Changing a minibinder against a Ligilactobacillus FeS cluster biogenesis protein

The target is an FeS cluster biogenesis domain-containing protein from Ligilactobacillus, possibly just one domain of it: MELKVTTKAAQKLSQQMHLKNGDRVKIFTKIYGGIPTVFPSYFLGIVIDNEDKAEKYCQVEGIEFYVTQEDEWILDDYDLKVILNNDEVEYHFVDPNNPDVTSGTSK

The starting binder has 64 residues: GPSYKQTLYVDGKIVTLNNSKVPVRNHDAKIVSAEIKDDYVILKVEHKGKVHTIRTPLEEVDLQ

Here is the predicted structure of the unmutated complex.
Amino acid sequence: MELKVTTKAAQKLSQQMHLKNGDRVKIFTKIYGGIPTVFPSYFLGIVIDNEDKAEKYCQVEGIEFYVTQEDEWILDDYDLKVILNNDEVEYHFVDPNNPDVTSGTSK
Amino acid sequence: GPSYKQTLYVDGKIVTLNNSKVPVRNHDAKIVSAEIKDDYVILKVEHKGKVHTIRTPLEEVDLQ
């Protein structure tokens, strides 16, 4: 699993969430509402959380975007790419062995 | 968009979780246990033979 957040997506998220330099954004698993995943029963949420332990992360535009060990299982077989498209943040689950197939939604 | 409700019995309370934005056929997480702790509903779910923890903030659920 690799977590990638583009510069433009990070800028948009920073605006929407009112992030400050040094803030940390946790991507976590939910069973209701939020960002759909490749699994019908599970979703992703995002939250400002400066306290939790990152297992996987990337740092973009002064922000750390991360997933904990507790939540990493949802991405075991996929890379998560967070991009800006048509002024909307999109979350793409990318199979590293078949990168032309994506699953995800805009947020 | 359409949503699903998922109702649990946790520590003598009825907890309703709302699934929104995406209609999902067979949208049943395999919940093997649940408890309320520290402003969360702590769910244990089984996925591909392994148990995982999902923490749902209480502010996002309906309680009775």

On the target, the site combines loop residues, notably Ile31, Tyr32 and Phe39 through Tyr42, with helical Glu70 and Trp73 and the charged Lys30 and Asp77. The binder meets it with its fourth and fifth strands and several loops. Every structure and outcome here is computed, and none is measured. Each variant is made from the incumbent, the best design so far, and is compared with it.

The first variant changes His52 to Lys and Pro57 to Met, both on the binder's fifth strand. His52 rests against target Trp73, while Pro57 has no lasting contact. The pair is predicted to destabilize the complex severely, and no reliable binding mode emerges. Losing a ring against tryptophan may matter, but so may freeing the backbone at the proline.

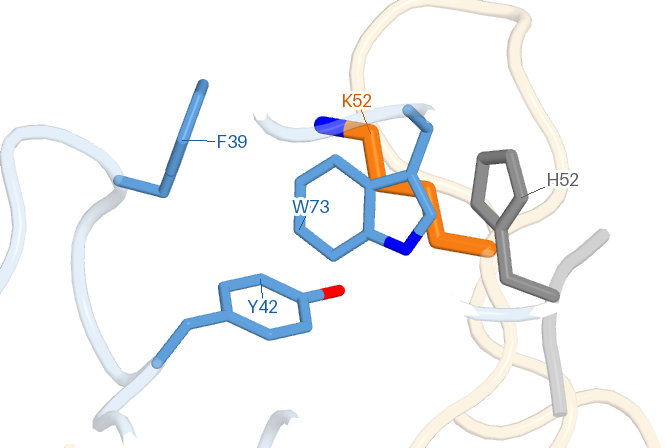
His52 to Lys near target Phe39, Tyr42 and Trp73, with the old side chain gray, the new one orange and the target's residues blue. These views use one predicted model apiece and draw its polar contacts as dashes; only those that persist from model to model count as bonds in the text.

Next come Asn19 to Ile, His52 to Tyr and Val61 to Phe. The loop residues Asn19 and Val61 only graze the target around Tyr32, and His52 lies on target Trp73. The calculation strongly disfavors this variant and cannot place it with confidence. All three side chains become greasier, and the cost cannot be divided among them.

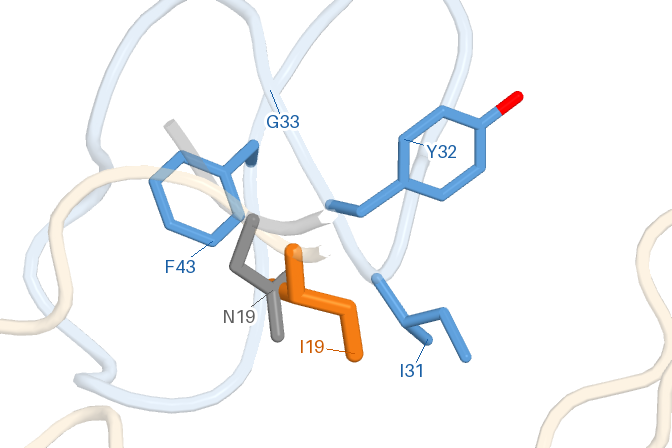
Asn19 to Ile, with target Ile31, Tyr32, Gly33 and Phe43.

Val24 to Ile alters a loop residue with no regular contact, while Arg55 to Glu alters the fifth-strand residue that forms a salt bridge with target Glu70. Together they are heavily disfavored, leaving no dependable pose. Setting one carboxylate against another is the likely problem, though it is not tested alone.

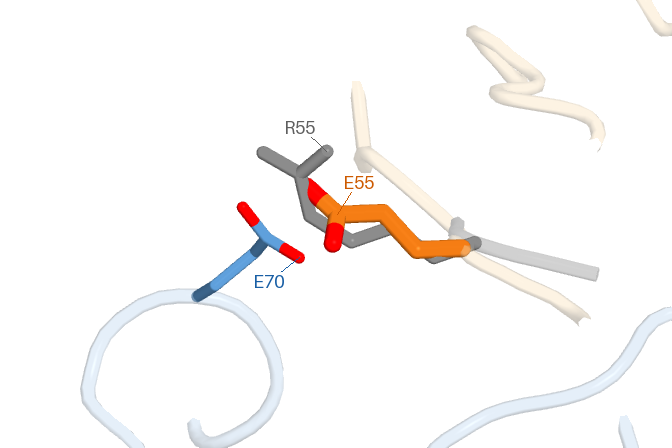
Arg55 to Glu, opposite target Glu70.

His52 to Tyr, at the contact with target Trp73, is now paired with Glu60 to Leu. Glu60, in a loop, makes a salt bridge to target Lys30 and a hydrogen bond to target Tyr32. A large destabilization is predicted, with the binder's position uncertain. Leucine can supply neither polar interaction, although the tyrosine may also contribute.

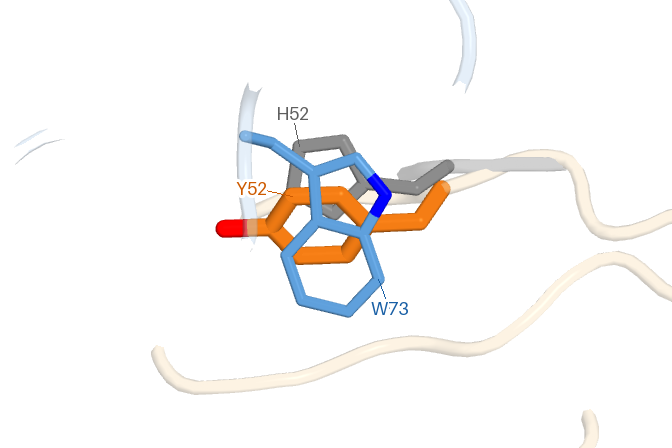
Binder His52 to Tyr, beside target Trp73.

Another variant combines Glu46 to Arg, Lys48 to Glu and Glu60 to Ala. Glu46, on the fourth strand, brushes target Tyr42, while Lys48 and Glu60 pair with target Asp77 and Lys30, respectively. The calculation goes strongly against it and finds no convincing arrangement. Both salt bridges become impossible, and Glu48 would presumably repel the aspartate.

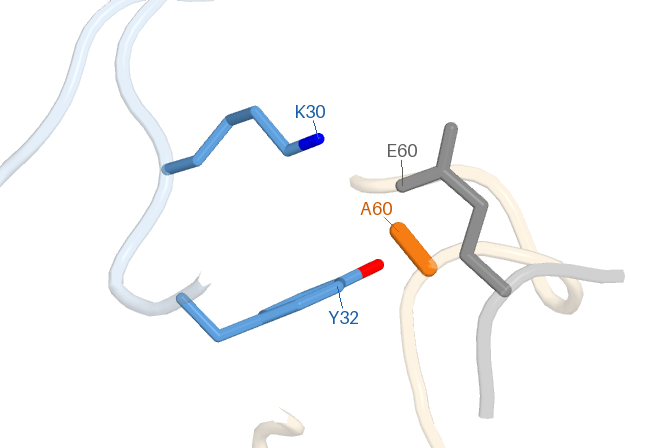
Glu60 to Ala, with target Lys30 and Tyr32.

Thr56 to Val is a lone change on the fifth strand, where the threonine touches target Tyr32. It is predicted to destabilize the complex greatly, and the pose becomes unreliable. The two residues are nearly the same shape, which suggests that the hydroxyl matters, though the starting contacts do not show why.

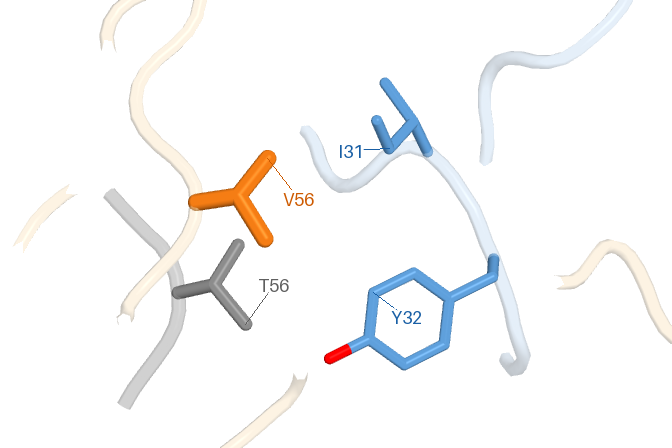
Thr56 to Val, near target Ile31 and Tyr32.

Val15 to Leu, on the second strand, comes with Asn18 to Arg and Val24 to Gln in the loop beyond. Neither valine has a persistent contact, and Asn18 just reaches target Tyr32 and Gly33. This combination is predicted to stabilize the complex and becomes the incumbent. The binder shifts, bringing Leu15 and Arg18 onto target Tyr32 and Gln24 onto target Pro40. Binder Leu17 trades target Tyr32 for Ser41, to which binder Asn19 now hydrogen bonds. Longer side chains probably help this edge reach the target, but no single change can be credited.

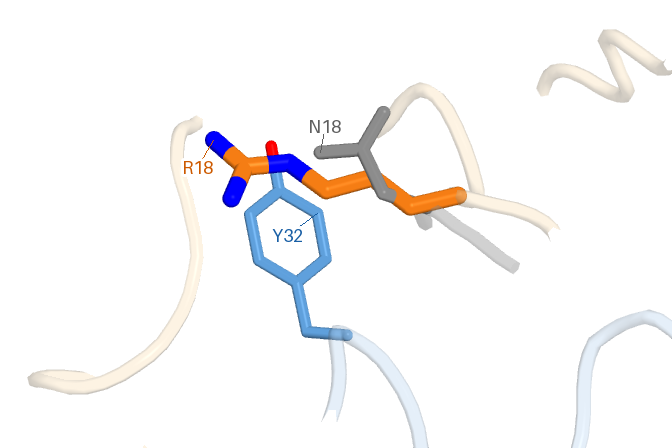
Asn18 to Arg at target Tyr32.

Asn26 to Tyr acts on a loop residue that lies against target Val38 and Phe39 and shares a backbone hydrogen bond with the valine. The result is strongly disfavored, with no trustworthy pose. A bulky ring may not fit where the two backbones come so close.

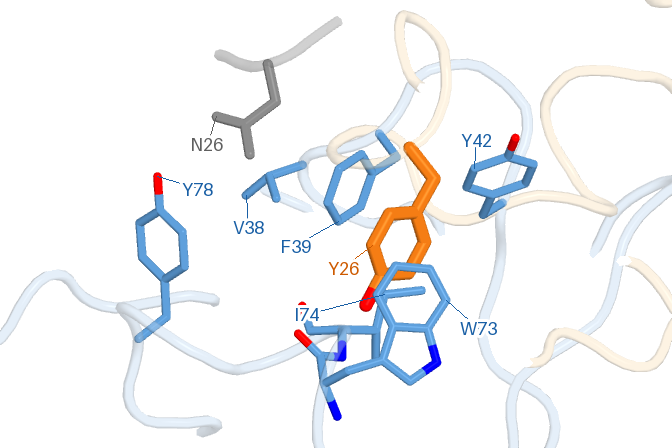
Asn26 to Tyr, among target Val38, Phe39, Tyr42, Trp73 and Tyr78.

The next changes are Thr16 to Ile, Ser20 to Phe and Gln24 to Ser. Thr16 skims target Tyr32, Gln24 touches target Pro40, and Ser20 sits against target Pro36 and Phe43 with a backbone hydrogen bond to Pro40. The predicted destabilization is large. Positions 16 and 24 lose contact, Phe20 hardly reaches the target, and binder Leu17 and Asn19 release target Ser41. Perhaps the phenylalanine props the loop away while the shorter Ser24 falls short.

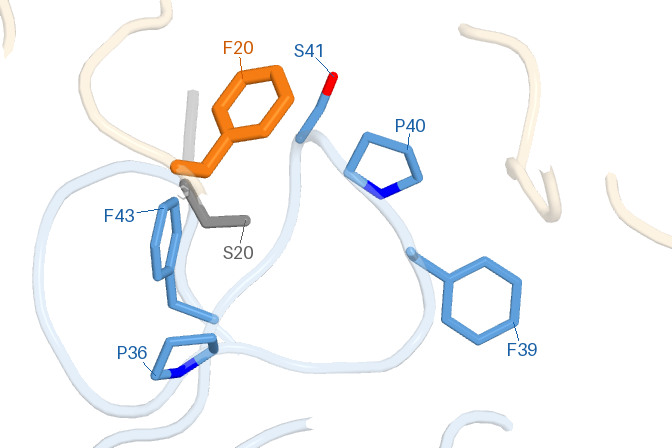
Ser20 to Phe, with target Pro36, Pro40, Ser41 and Phe43.

Arg25 to Pro replaces a loop residue that reaches target Val38, Tyr78, Val101 and Ser103, hydrogen bonding to that serine and to the backbone of target Phe93. The calculation disfavors it. Pro25 holds no regular contact, presumably because it has neither the reach nor the hydrogen bond donors of arginine.

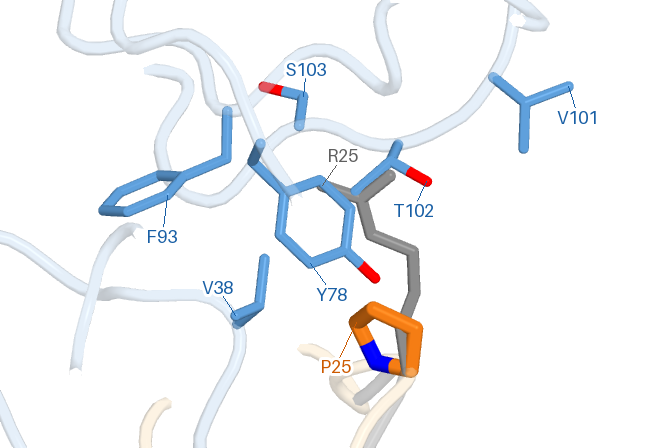
Arg25 to Pro, facing target Val38, Tyr78, Phe93 and Ser103.

Arg25 to Gly, at the same position, is combined with Thr56 to Lys and Glu60 to Arg. In the incumbent, Thr56 touches target Ile31 and hydrogen bonds to its backbone, and Glu60 pairs with target Lys30. The complex is predicted to be much less stable, and no clear pose is found. Three polar anchors change at once, and the added positive charges near target Lys30 may compound the loss.

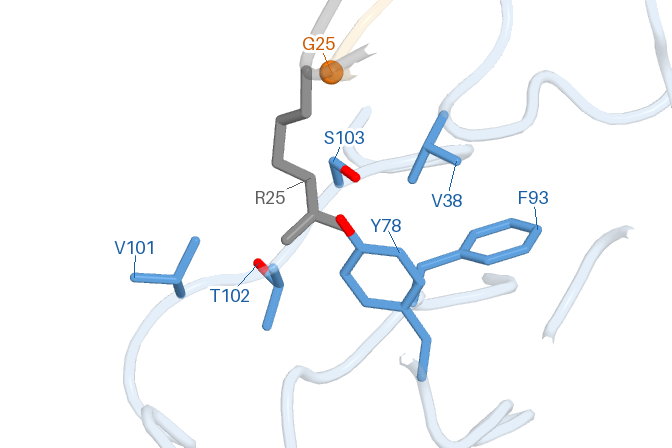
Arg25 to Gly, facing target Val38, Tyr78, Phe93 and Ser103.

Arg25 to Lys alters that far-reaching side chain again, this time with Leu43 to Ile and Val61 to Glu. Binder Leu43, on the fourth strand, touches target Ile31, and Val61 now covers target Ile31 and Tyr32. This set is strongly disfavored. Ile43 keeps its contact, but Lys25 only grazes the target and Glu61 disengages. Charge alone seems not to reproduce the arginine's contacts, and glutamate probably suits the hydrophobic patch poorly.

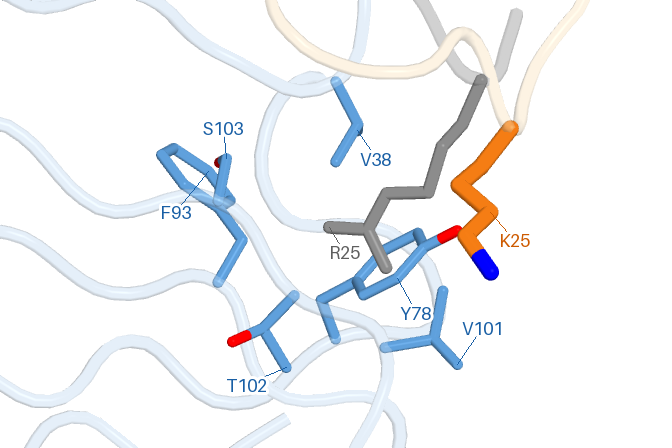
Arg25 to Lys, with target Val38, Tyr78, Phe93 and Val101.

Asn26 to Gly and His27 to Val change neighboring loop residues. Asn26 lies on target Val38 and Phe39, and His27 now only brushes target Phe39 and Pro40. The calculation favors the pair, and both are carried forward. Gly26 keeps the backbone hydrogen bond to target Val38, Val27 remains marginal, and binder His47 gains target Asp76, although Arg25 leaves target Val38. Smaller residues may let the loop settle more easily, which would fit the result with Tyr26, but the two changes are not separated.

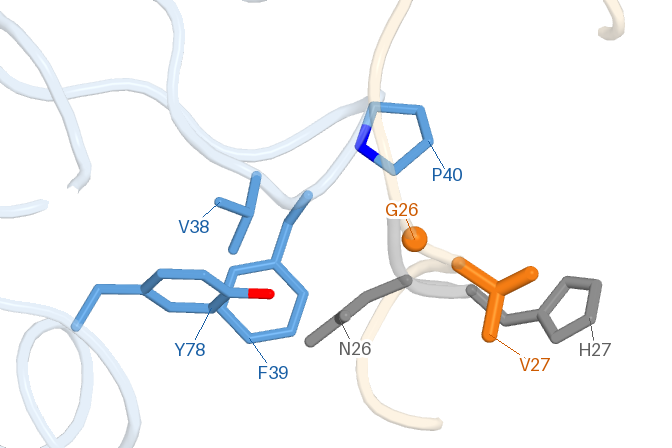
Asn26 to Gly and His27 to Val, near target Val38, Phe39, Pro40 and Tyr78.

Ile31 to Pro concerns the binder's own third strand, at a residue that scarcely meets target Tyr42. Predicted stability is essentially unchanged, and the incumbent stays. The proline is equally peripheral. Binder Leu17 and Ala29 gain target Tyr42 while His47 loses target Trp73 and Asp76, so gains and losses may cancel.

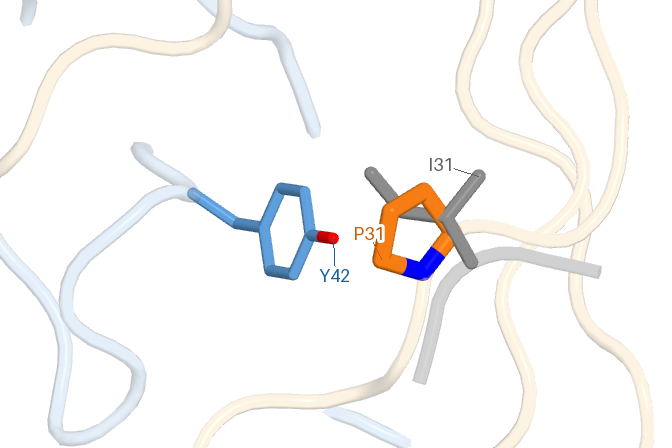
Binder Ile31 to Pro, near target Tyr42.

His52 to Val is made alone, at the fifth-strand contact with target Trp73. It is predicted to destabilize the complex markedly. Valine still touches the tryptophan, but the binder moves, losing the Leu15 contact with target Tyr32 and the Leu17 and Asn19 contacts with target Ser41. The histidine's particular size and polarity may set the pose, consistent with the earlier Lys and Tyr variants.

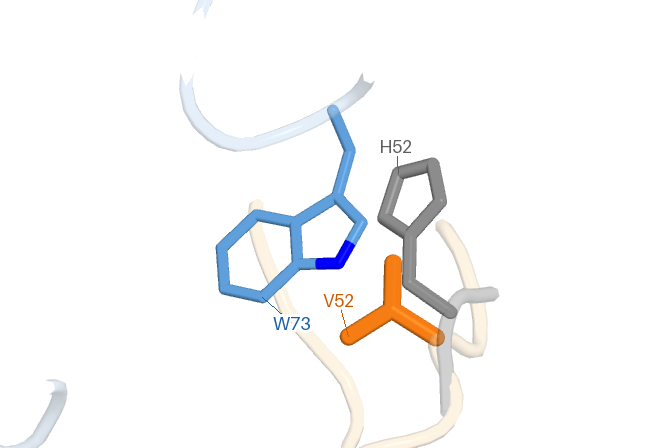
His52 to Val, against target Trp73.

Val27 to Ile, Asp28 to Leu and Glu60 to Lys come together. Val27 is marginal, Asp28 lies along target Pro40 to Tyr42 and hydrogen bonds to Ser41, including its backbone, and Glu60 pairs with target Lys30. The calculation weighs heavily against them. Ile27 gains target Val38, Phe39 and Tyr78, but Leu28 loses the hydrogen bonds and Lys60 rests on target Tyr32 without a salt bridge. The new packing apparently cannot repay the polar losses.

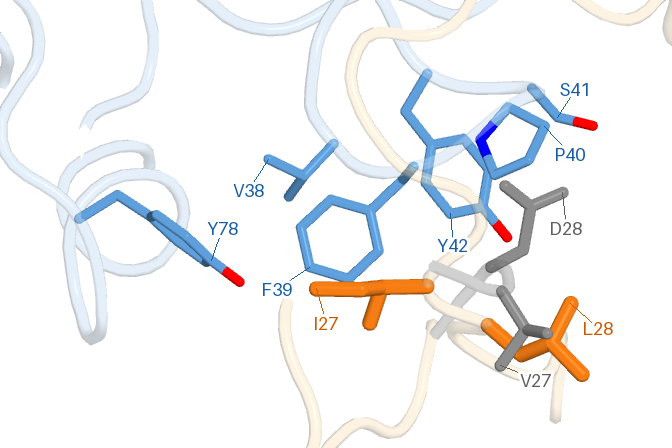
Asp28 to Leu and Val27 to Ile, along target Val38 to Tyr42 and near Tyr78.

Ile54 to Leu changes a fifth-strand residue nestled among target Thr29, Lys30, Tyr42 and Trp73. A severe destabilization is predicted, and the binder has no well-defined position. Only the branch point moves, so this spot probably selects for shape, and beta branching may also support the strand.

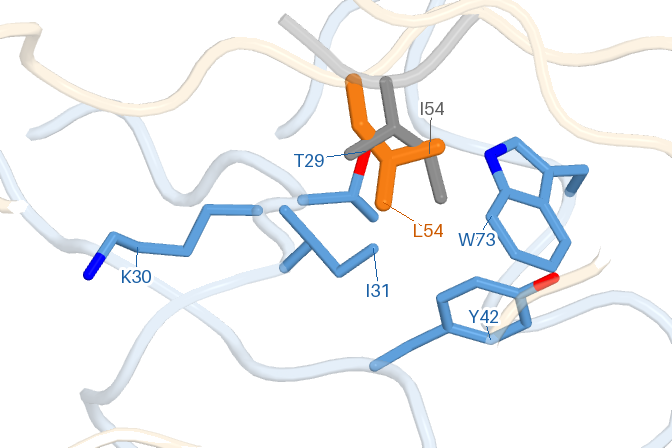
Ile54 to Leu, surrounded by target Thr29, Lys30, Ile31, Tyr42 and Trp73.

Leu15 to Met and Lys48 to Arg alter the residues that meet target Tyr32 and Asp77, respectively. This variant is disfavored. Arg48 preserves the salt bridge, but the pose shifts, and binder Met15, Thr16 and Arg18 all lose their hold on target Tyr32. The loosening of that edge is a plausible cause, though either change could drive it.

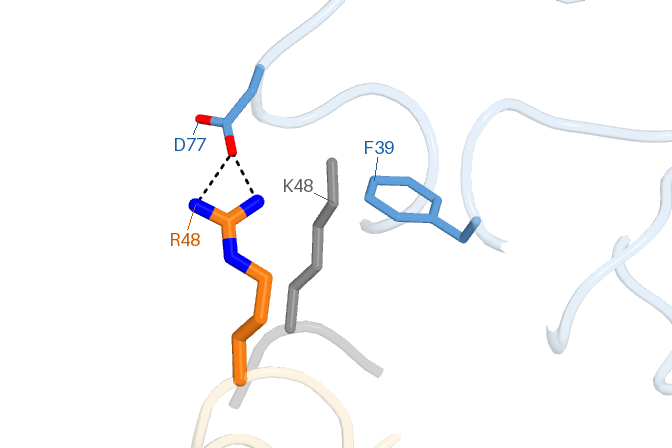
Lys48 to Arg, with target Phe39 and Asp77.

Asp28 to Asn changes the loop residue that hydrogen bonds to target Ser41 and touches Pro40 and Tyr42. It is predicted to stabilize the complex and replaces the incumbent. Asn28 keeps the hydrogen bonds and the packing on target Ser41 and Tyr42. The contacts hardly explain the gain, but a neutral amide may be cheaper to bury than a carboxylate.

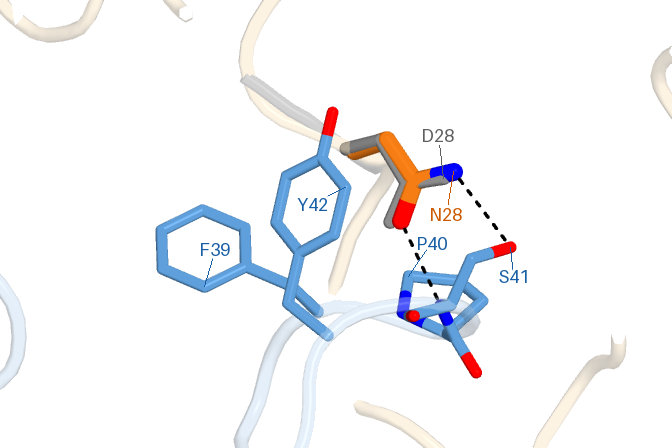
Asp28 to Asn, beside target Phe39, Pro40, Ser41 and Tyr42.

That variant is the best overall, carrying Leu15, Arg18, Gln24, Gly26, Val27 and Asn28. It is strongly favored over the start, and its interface is predicted with confidence: GPSYKQTLYVDGKILTLRNSKVPQRGVNAKIVSAEIKDDYVILKVEHKGKVHTIRTPLEEVDLQ

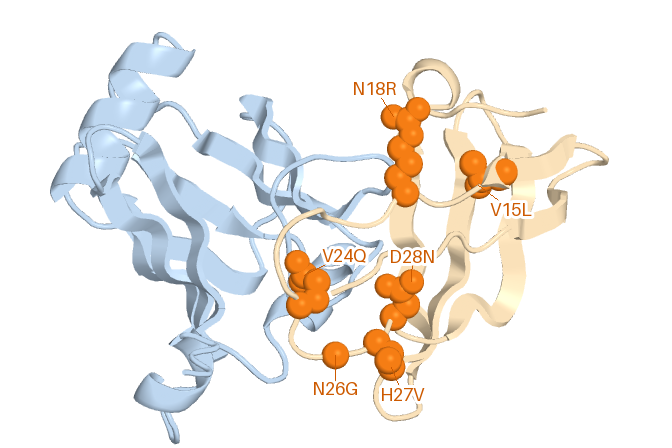
The final complex, with the target pale blue, the binder pale orange and side chains that differ from the start as orange spheres.

For this target, the predictions favor keeping the binder's fifth strand intact, with histidine at 52 against target Trp73, isoleucine at 54 between target Tyr42 and Trp73, and threonine at 56 by the backbone of target Ile31. Around these, they favor complementary charges, with binder Lys48, Arg55 and Glu60 facing target Asp77, Glu70 and Lys30, although those positions were only changed in combination.

On the other edge, the calculations prefer Leu15, Arg18 and Gln24 as a set, reaching target Tyr32 and Pro40, and the small Gly26 and Val27 as a pair. They favor an arginine at 25 extending to target Tyr78 and Phe93, and a neutral amide at 28 for target Ser41. They argue against bulk at 26 and probably 20, against reversing the paired charges, and against trading hydrogen bonds for hydrophobic contact. Even changes that look conservative at 54 and 56 are predicted to cost a great deal.